# Antibody Fv substitutions against translation initiation factor IF-1

The target is bacterial translation initiation factor IF-1.

Target sequence (residues named without a prefix): MAKDAIKIRAKVKEIYSTDEYLVTLESGQDIKANISGKMRVNRIRILPGDEVDVELSPYNLQRGRITYRHNR

Starting Fv (heavy chain H: and light chain L:, each numbered sequentially): VH: QVQLVQSGAEVKKPGSSVKVSCKSSGGSILNARLSWVRQAPGQGLDWMGGIILMINYTAYAQKFQGRVTISADIFSNTAYMELNSLTSEDTAVYFCARSNSLNNSIYFDVWGQGTTVTVSS VL: QSALTQPPAVSGTPGQRVTISCSGSDSKVGGLEINWYQQFPGTAPKLLIYSNNKRPSVVPDRFSGSKSGTSASLAISGLQSEDEAEYYCAALVSVNMRLVFGGGTQLTVL

Modelled complex:
Amino acid sequence: MAKDAIKIRAKVKEIYSTDEYLVTLESGQDIKANISGKMRVNRIRILPGDEVDVELSPYNLQRGRITYRHNR
Amino acid sequence: QVQLVQSGAEVKKPGSSVKVSCKSSGGSILNARLSWVRQAPGQGLDWMGGIILMINYTAYAQKFQGRVTISADIFSNTAYMELNSLTSEDTAVYFCARSNSLNNSIYFDVWGQGTTVTVSS
Amino acid sequence: QSALTQPPAVSGTPGQRVTISCSGSDSKVGGLEINWYQQFPGTAPKLLIYSNNKRPSVVPDRFSGSKSGTSASLAISGLQSEDEAEYYCAALVSVNMRLVFGGGTQLTVL
């Protein structure tokens, strides 16, 4: 649920697929992240080095959801 | 294996501040969700706030918002809770507790021994 | 007010089974994992039950947990005098990592 998500900033490190990415958190830790359905429908292209917003559940800190790509 | 060792008891005057430390051994605080919980004499457990270093996230209970600062130092593997503007109602035992941040369930399986803070005039 | 309500006290005699209830006032509690902590006077809380009904290996199997809807229960069978302590249920509520404790239940062993 959107109300229960932690929102953080991360940098894209690696692309695994059109839906799955590796992102680096400010702490230096890497986590997996999936692109949001809205971003996929809008065909937002994400490249290594991009700054993104990632939503996390407090119950799963090793996987997030990319909800926004910031301008380069 | 993982242990949390807290700083010693403190006696404080009203209006002052206290900073309690919580040193982790046997495990990195980067892999922990850390909470601070206090217990006034004869009272229940009262959550103050917590920190998740891995995602640089800190949360505070509303009743302590503005008076409490929770921080950590990864090099010393130590978390801190600072409480300002003390009153006699802040007399309590202060605990730190950890949950493994790599688990998908949240439960606090390691607790510090507690730090007694007495606020008296 | 706590979102988790416990009776303030329960009692039993050695060998009996006692239960301690933990009731959520909000329907969202039904989706939360409930943990139980045991606390002896002058000591830190100790994890007794996690994820509603799971027990750490160091905890005797006479302690068990259950949850149905917004209500959770801790059961202690074969009650022993050493079980006299305060018991807390707890849950993590909301995105802000807010940890909520019930009010606590003092168990007295006759």

All structures and binding effects here are computed, and they await confirmation by experiment.

## Trial 1: H:R33T and H:I55K

Together, H:R33T and H:I55K are predicted to weaken binding relative to the starting design, which remains the baseline. There, H:Arg33 hydrogen-bonds to the backbone of Pro58, while H:Ile55 nestles among Ile6, Ile8, Leu25 and Leu56. The variant cannot be placed reliably on the target. Burying a charged lysine in that nonpolar patch is probably costly, but the loss of arginine's reach may also matter.

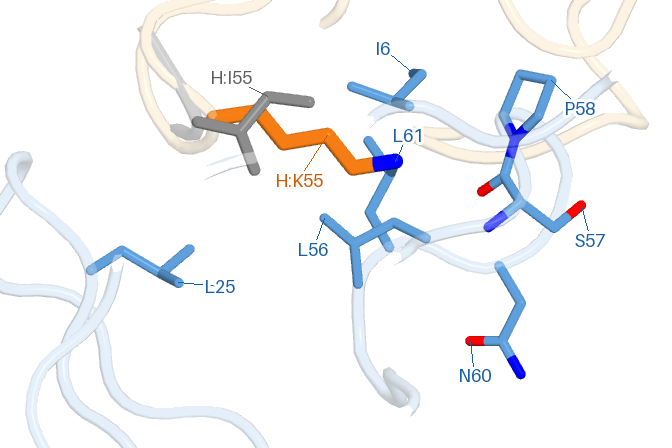
H:I55K overlaid on the baseline pose near Ile6, Leu25, Leu56 and Leu61, with the old side chain gray, the new one orange and target residues blue. In every panel, a dashed line is a polar contact in that particular model; only those that persist from model to model count as bonds in the text.

## Trial 2: H:L30W, H:N104K and L:V95P

The variant with H:L30W, H:N104K and L:V95P scores above the starting design and becomes the baseline. In CDR-H1, H:Leu30 merely rests against Gln29, whereas H:Trp30, with its broad ring and NH donor, lies against Ser27 and hydrogen-bonds to Gln29. H:Lys104 only grazes Tyr59, much as the asparagine does. L:Pro95 trades valine's contacts with Asp4 and Ala5 for a faint one with Lys3.

Nearby, H:Arg33 reaches Leu61 and L:Ser94 reaches Asp4, although the hydrogen bonds from H:Asn56 to Glu26 and from L:Leu92 to Tyr59 disappear. Tryptophan offers a plausible explanation for the gain, but its share is not isolated.

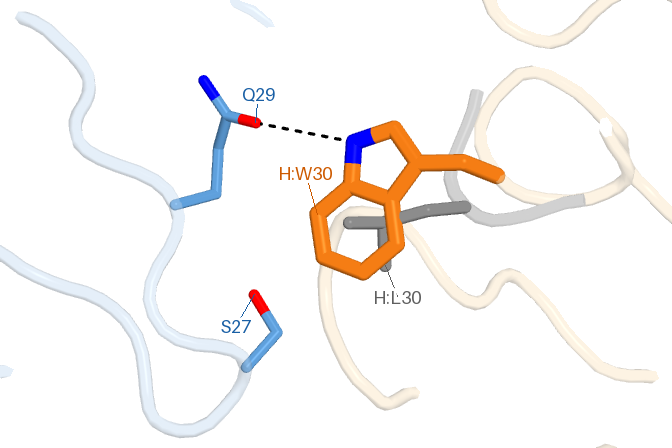
H:L30W beside Ser27 and Gln29.

## Trial 3: H:W30Y and H:L53E

Combining H:W30Y with H:L53E gives a design far inferior by the score. It has no dependable pose, so the cause is uncertain. Tyrosine may fail to reproduce tryptophan's fit against Ser27 and Gln29, while glutamate introduces a charge where H:Leu53 only skims Ser27.

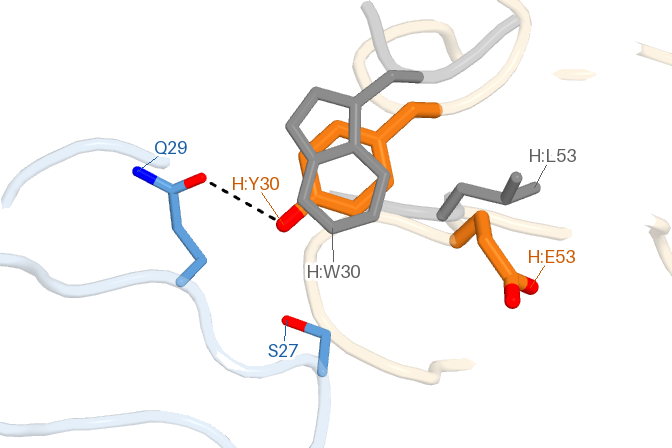
H:W30Y and H:L53E with Ser27 and Gln29.

## Trial 4: H:R33L and H:I106L

The pair H:R33L and H:I106L scores below the baseline, and its binding geometry is unresolved. Leucine's side chain cannot supply the hydrogen bond from H:Arg33 to Pro58. In CDR-H3, H:Ile106 lies against Pro58 and Tyr59, and shifting the branch point could disturb that fit even though hydrophobicity is preserved.

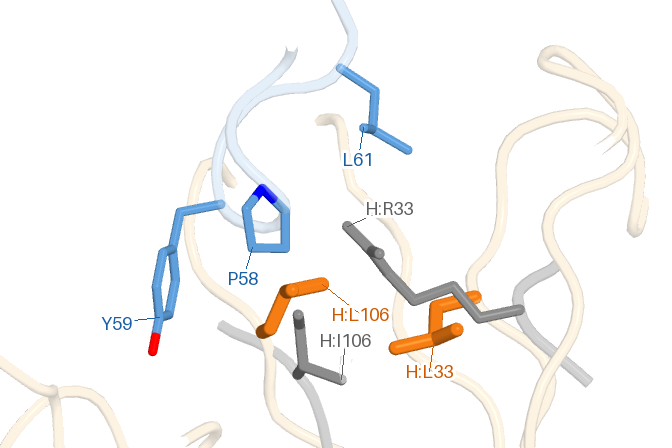
H:I106L and H:R33L near Pro58, Tyr59 and Leu61.

## Trial 5: H:I55Y and L:L92S

H:I55Y with L:L92S is predicted to weaken binding greatly. No trustworthy complex emerges, but tyrosine may be too bulky for the space H:Ile55 occupies among Ile6, Leu25 and Leu56. L:Leu92 has only marginal contact with Tyr59, though its replacement could contribute too.

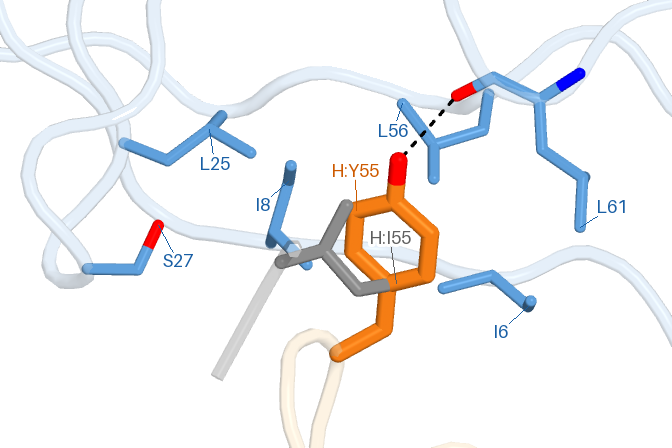
H:I55Y amid Ile6, Ile8, Leu25, Leu56 and Leu61.

## Trial 6: H:N103V

The single substitution H:N103V is inferior by the score. H:Asn103 hardly meets Tyr59, whereas valine settles against Asn60 and Gln62. Its neighbours H:Leu102 and H:Lys104 also gain main-chain hydrogen bonds with Leu61 and Tyr59, respectively. These contacts do not explain the decline: an interface can look richer and still score lower.

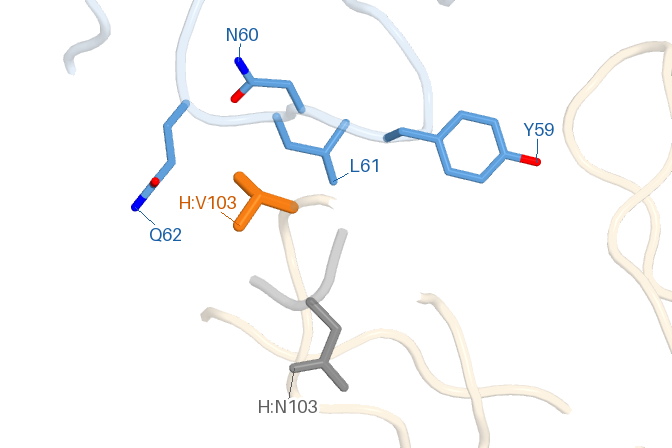
H:N103V alongside Tyr59, Asn60, Leu61 and Gln62.

## Trial 7: H:W30F and H:N56D

With H:W30F and H:N56D, the design scores below the baseline, and its placement is uncertain. Phenylalanine keeps an aromatic ring but has no donor for the hydrogen bond to Gln29. Aspartate puts a negative charge where H:Asn56 touches Ser27, perhaps too close to Glu26.

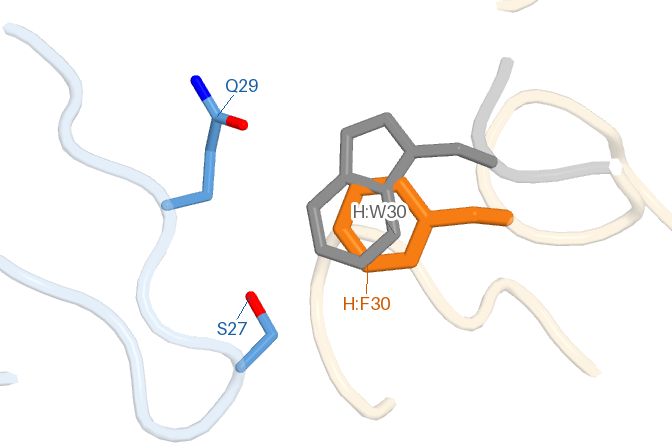
H:W30F next to Ser27 and Gln29.

## Trial 8: H:L102N, H:S105P and L:M97T

H:L102N, H:S105P and L:M97T leave the score essentially unchanged and are not adopted. H:Asn102 contacts Leu61 in place of leucine's Gln62, and H:Pro105 loses serine's faint contact with Tyr59. L:Thr97 keeps methionine's contact with Ile6 but gives up Pro58.

New hydrogen bonds link H:Asn103 and H:Lys104 to the target's backbone, while H:Ile106 withdraws from Pro58 and Tyr59. The gains and losses may roughly cancel.

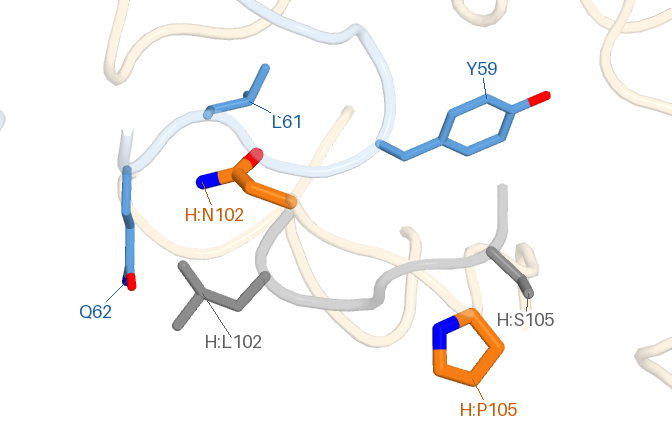
H:L102N and H:S105P with Tyr59, Leu61 and Gln62.

## Trial 9: H:I52W, H:M54A and H:I55L

Changing CDR-H2 by H:I52W, H:M54A and H:I55L puts the design far below the baseline. The original H:Ile52 touches Leu61, H:Met54 spans Gln29 and Leu61, and H:Ile55 fills the adjoining nonpolar patch. Tryptophan may crowd this arrangement, alanine may leave a gap, and leucine may fit differently. Without a reliable structure or separate substitutions, these possibilities cannot be distinguished.

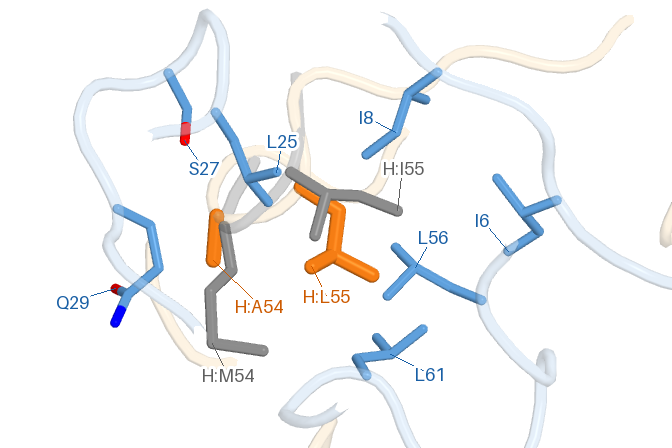
H:I55L and H:M54A overlaid on the baseline pose near Ile6, Leu25, Gln29, Leu56 and Leu61.

## Trial 10: H:R33Y and L:L92Y

Introducing H:R33Y and L:L92Y is predicted to weaken binding sharply. The modelled pose is too doubtful to show new contacts. A rigid ring probably cannot mimic the approach of H:Arg33 to the Pro58 backbone, and another may be hard to accommodate where L:Leu92 brushes Tyr59.

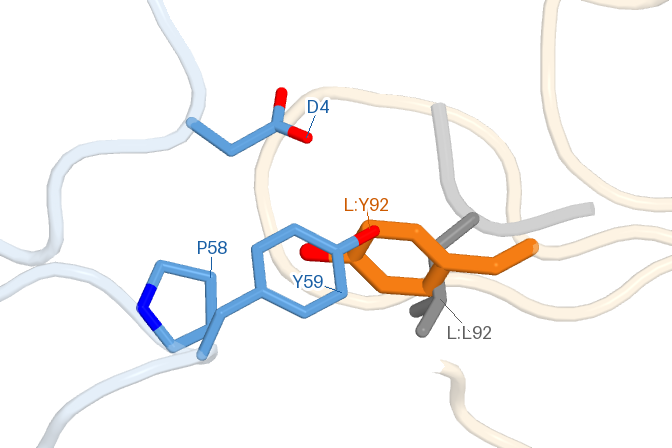
L:L92Y near Asp4, Pro58 and Tyr59.

## Trial 11: H:L102N

On its own, H:L102N is far inferior by the score. A polar amide replaces the leucine that rests against Gln62, and the Fv has no well-defined position on the target. Yet the same substitution is tolerated in trial 8, which suggests that H:S105P, L:M97T or both compensate for it.

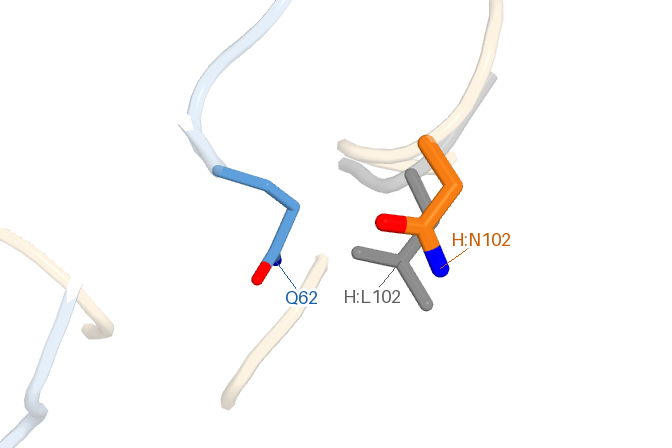
H:L102N beside Gln62.

## Trial 12: H:N56G

H:N56G scores about level with the baseline and is not retained. Removing the side chain loosens contact with Ser27, and H:Ile55 exchanges Leu56 for Leu61. The amide of H:Asn56 therefore appears dispensable.

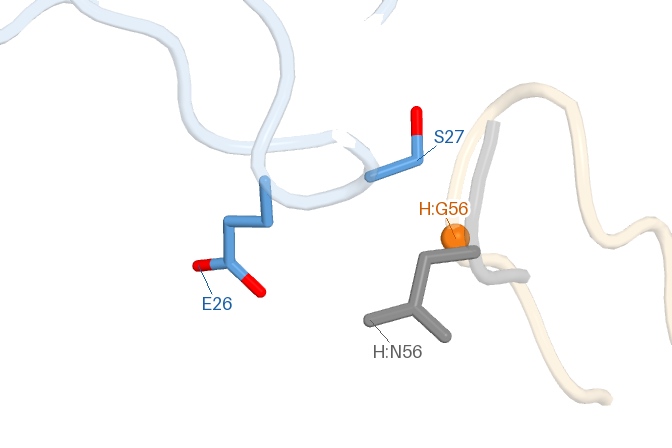
H:N56G with Glu26 and Ser27.

## Trial 13: H:W30N

The substitution H:W30N is predicted to weaken binding, and it leaves the complex poorly defined. Asparagine can donate a hydrogen bond, but is probably too small to cover Ser27 while reaching Gln29. This isolated change supports a contribution from tryptophan itself.

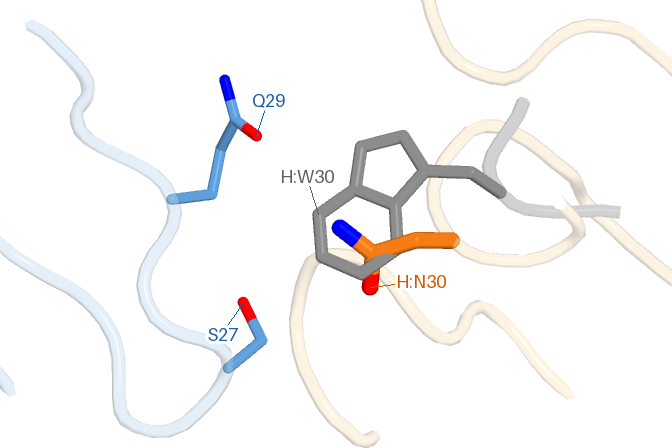
H:W30N near Ser27 and Gln29.

## Trial 14: L:S94D

In CDR-L3, L:S94D scores below the baseline. Neutral L:Ser94 sits against Asp4, and its replacement brings a second carboxylate close to that target residue. Repulsion between the negative charges is the likely penalty.

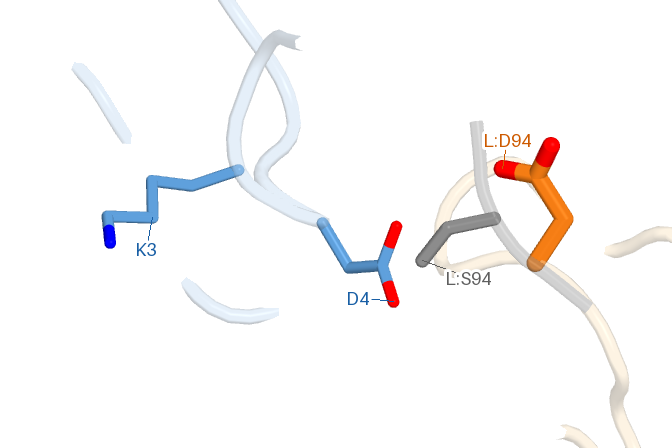
L:S94D beside Lys3 and Asp4.

## Trial 15: H:N103F and H:K104A

The CDR-H3 pair H:N103F and H:K104A scores far below the baseline. Both original residues only skirt Tyr59, and the variant yields no credible pose, so direct contacts do not account for a decline this large. An altered loop shape is one possibility.

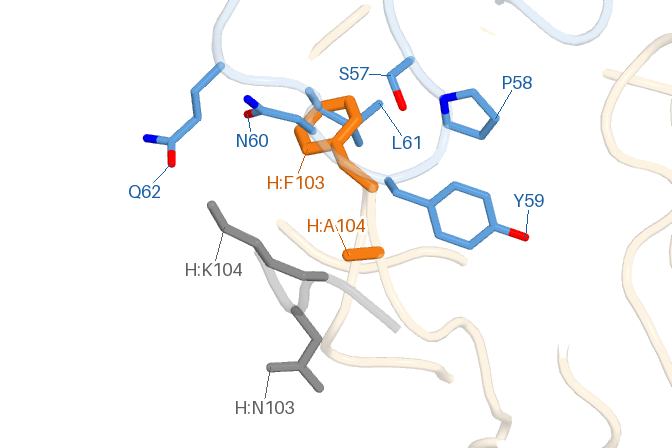
H:N103F and H:K104A overlaid on the baseline pose along Ser57 to Gln62.

## Trial 16: H:M54F, H:N103V and L:P95A

Taken together, H:M54F, H:N103V and L:P95A are inferior by the score. In the baseline, H:Met54 lies against Gln29 and Leu61 and hydrogen-bonds through its backbone to Ser27, while the other positions make only glancing contacts. The new contacts cannot be assigned with confidence. Because H:N103V is unfavorable alone, the result says little about its companions.

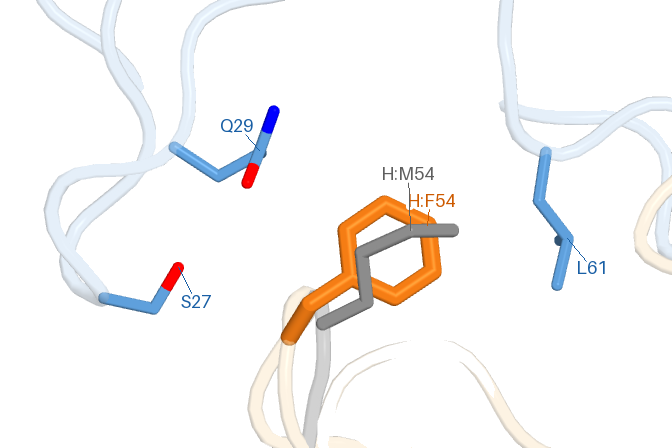
H:M54F with Ser27, Gln29 and Leu61.

## Trial 17: H:M54F and H:N56A

H:M54F with H:N56A is predicted to strengthen binding, and both pass into the baseline. H:Phe54 preserves methionine's backbone hydrogen bond to Ser27 and its contacts with Gln29 and Leu61, then extends to Gln62. H:Ala56 touches Glu26 as well as Ser27. Around them, H:Trp30 closes against Gln29 and H:Ile55 against Leu61.

The ring plausibly fills this surface more completely, although alanine may share the credit. Phenylalanine, part of a losing combination in trial 16, can evidently be accommodated.

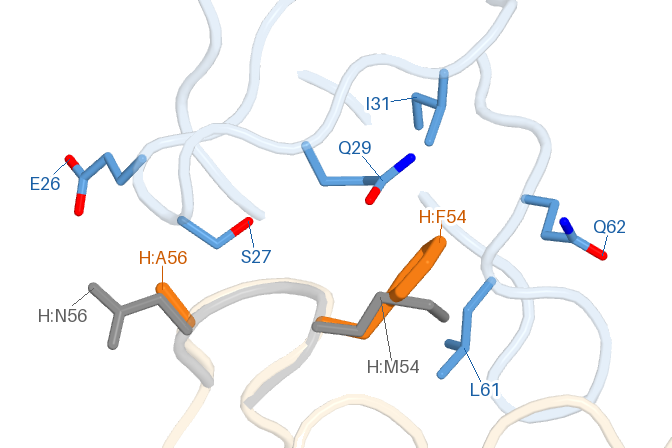
H:M54F and H:N56A among Glu26, Ser27, Gln29, Ile31, Leu61 and Gln62.

## Trial 18: H:S105P

Added to the updated baseline, H:S105P is superior by the score and is kept. Neither serine nor proline makes persistent contact with the target, so the effect seems indirect. H:Asn103 gains hydrogen bonds to Gln62 and the Leu61 backbone, and H:Leu102 moves from Gln62 to Leu61. Meanwhile, H:Ala56 parts from Glu26 and H:Ile106 from Pro58. Proline restricts backbone rotation and may hold CDR-H3 in a shape that presents its neighbours better.

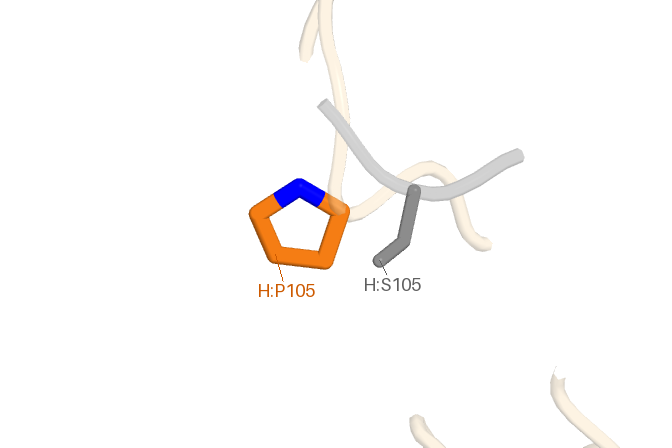
H:S105P, with no target residue close enough to be drawn.

## The final design and what IF-1 favors

The design from trial 18 is the best overall and scores far above the start. It carries H:L30W, H:M54F, H:N56A, H:N104K, H:S105P and L:V95P.

Final sequence: VH: QVQLVQSGAEVKKPGSSVKVSCKSSGGSIWNARLSWVRQAPGQGLDWMGGIILFIAYTAYAQKFQGRVTISADIFSNTAYMELNSLTSEDTAVYFCARSNSLNKPIYFDVWGQGTTVTVSS VL: QSALTQPPAVSGTPGQRVTISCSGSDSKVGGLEINWYQQFPGTAPKLLIYSNNKRPSVVPDRFSGSKSGTSASLAISGLQSEDEAEYYCAALVSPNMRLVFGGGTQLTVL

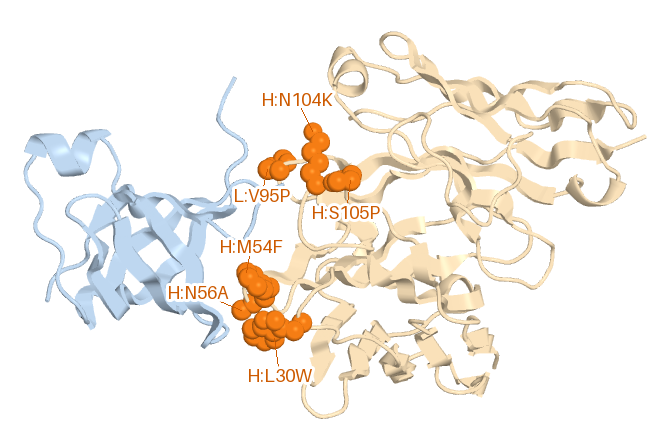
The final complex, with the target pale blue, the Fv pale orange and side chains that differ from the start as orange spheres.

The predictions favor a closely fitted hydrophobic centre in CDR-H2. H:Ile55 meets Ile6, Leu25, Leu56 and Leu61, H:Ile52 adjoins Leu61, and the aromatic H:Phe54 spreads across Gln29, Ile31, Leu61 and Gln62. A small, neutral residue such as H:Ala56 suffices beside them.

In CDR-H1, they favor hydrogen-bond donors with reach: H:Trp30 for Gln29 and H:Arg33 for the Pro58 backbone. Every variant lacking that arginine scores lower, although it is never replaced alone.

CDR-H3 follows the target from Tyr59 to Gln62, and its shape appears to matter alongside its chemistry. The preferred loop has nonpolar H:Leu102 and H:Ile106 against Leu61 and Tyr59, a hydrogen-bonding amide at H:Asn103, a main-chain bond from H:Lys104 to Tyr59, and H:Pro105 as a likely brace. On the light chain, neutral L:Ser94 and L:Pro95 border Asp4, while L:Met97 rests on Pro58 and Tyr59.

The predictions disfavor a negative charge beside Asp4, a small amide in place of H:Trp30, valine in place of H:Asn103, and H:L102N without supporting changes. Charged or bulky replacements for H:Ile55 also look best avoided, though that evidence comes only from combined substitutions.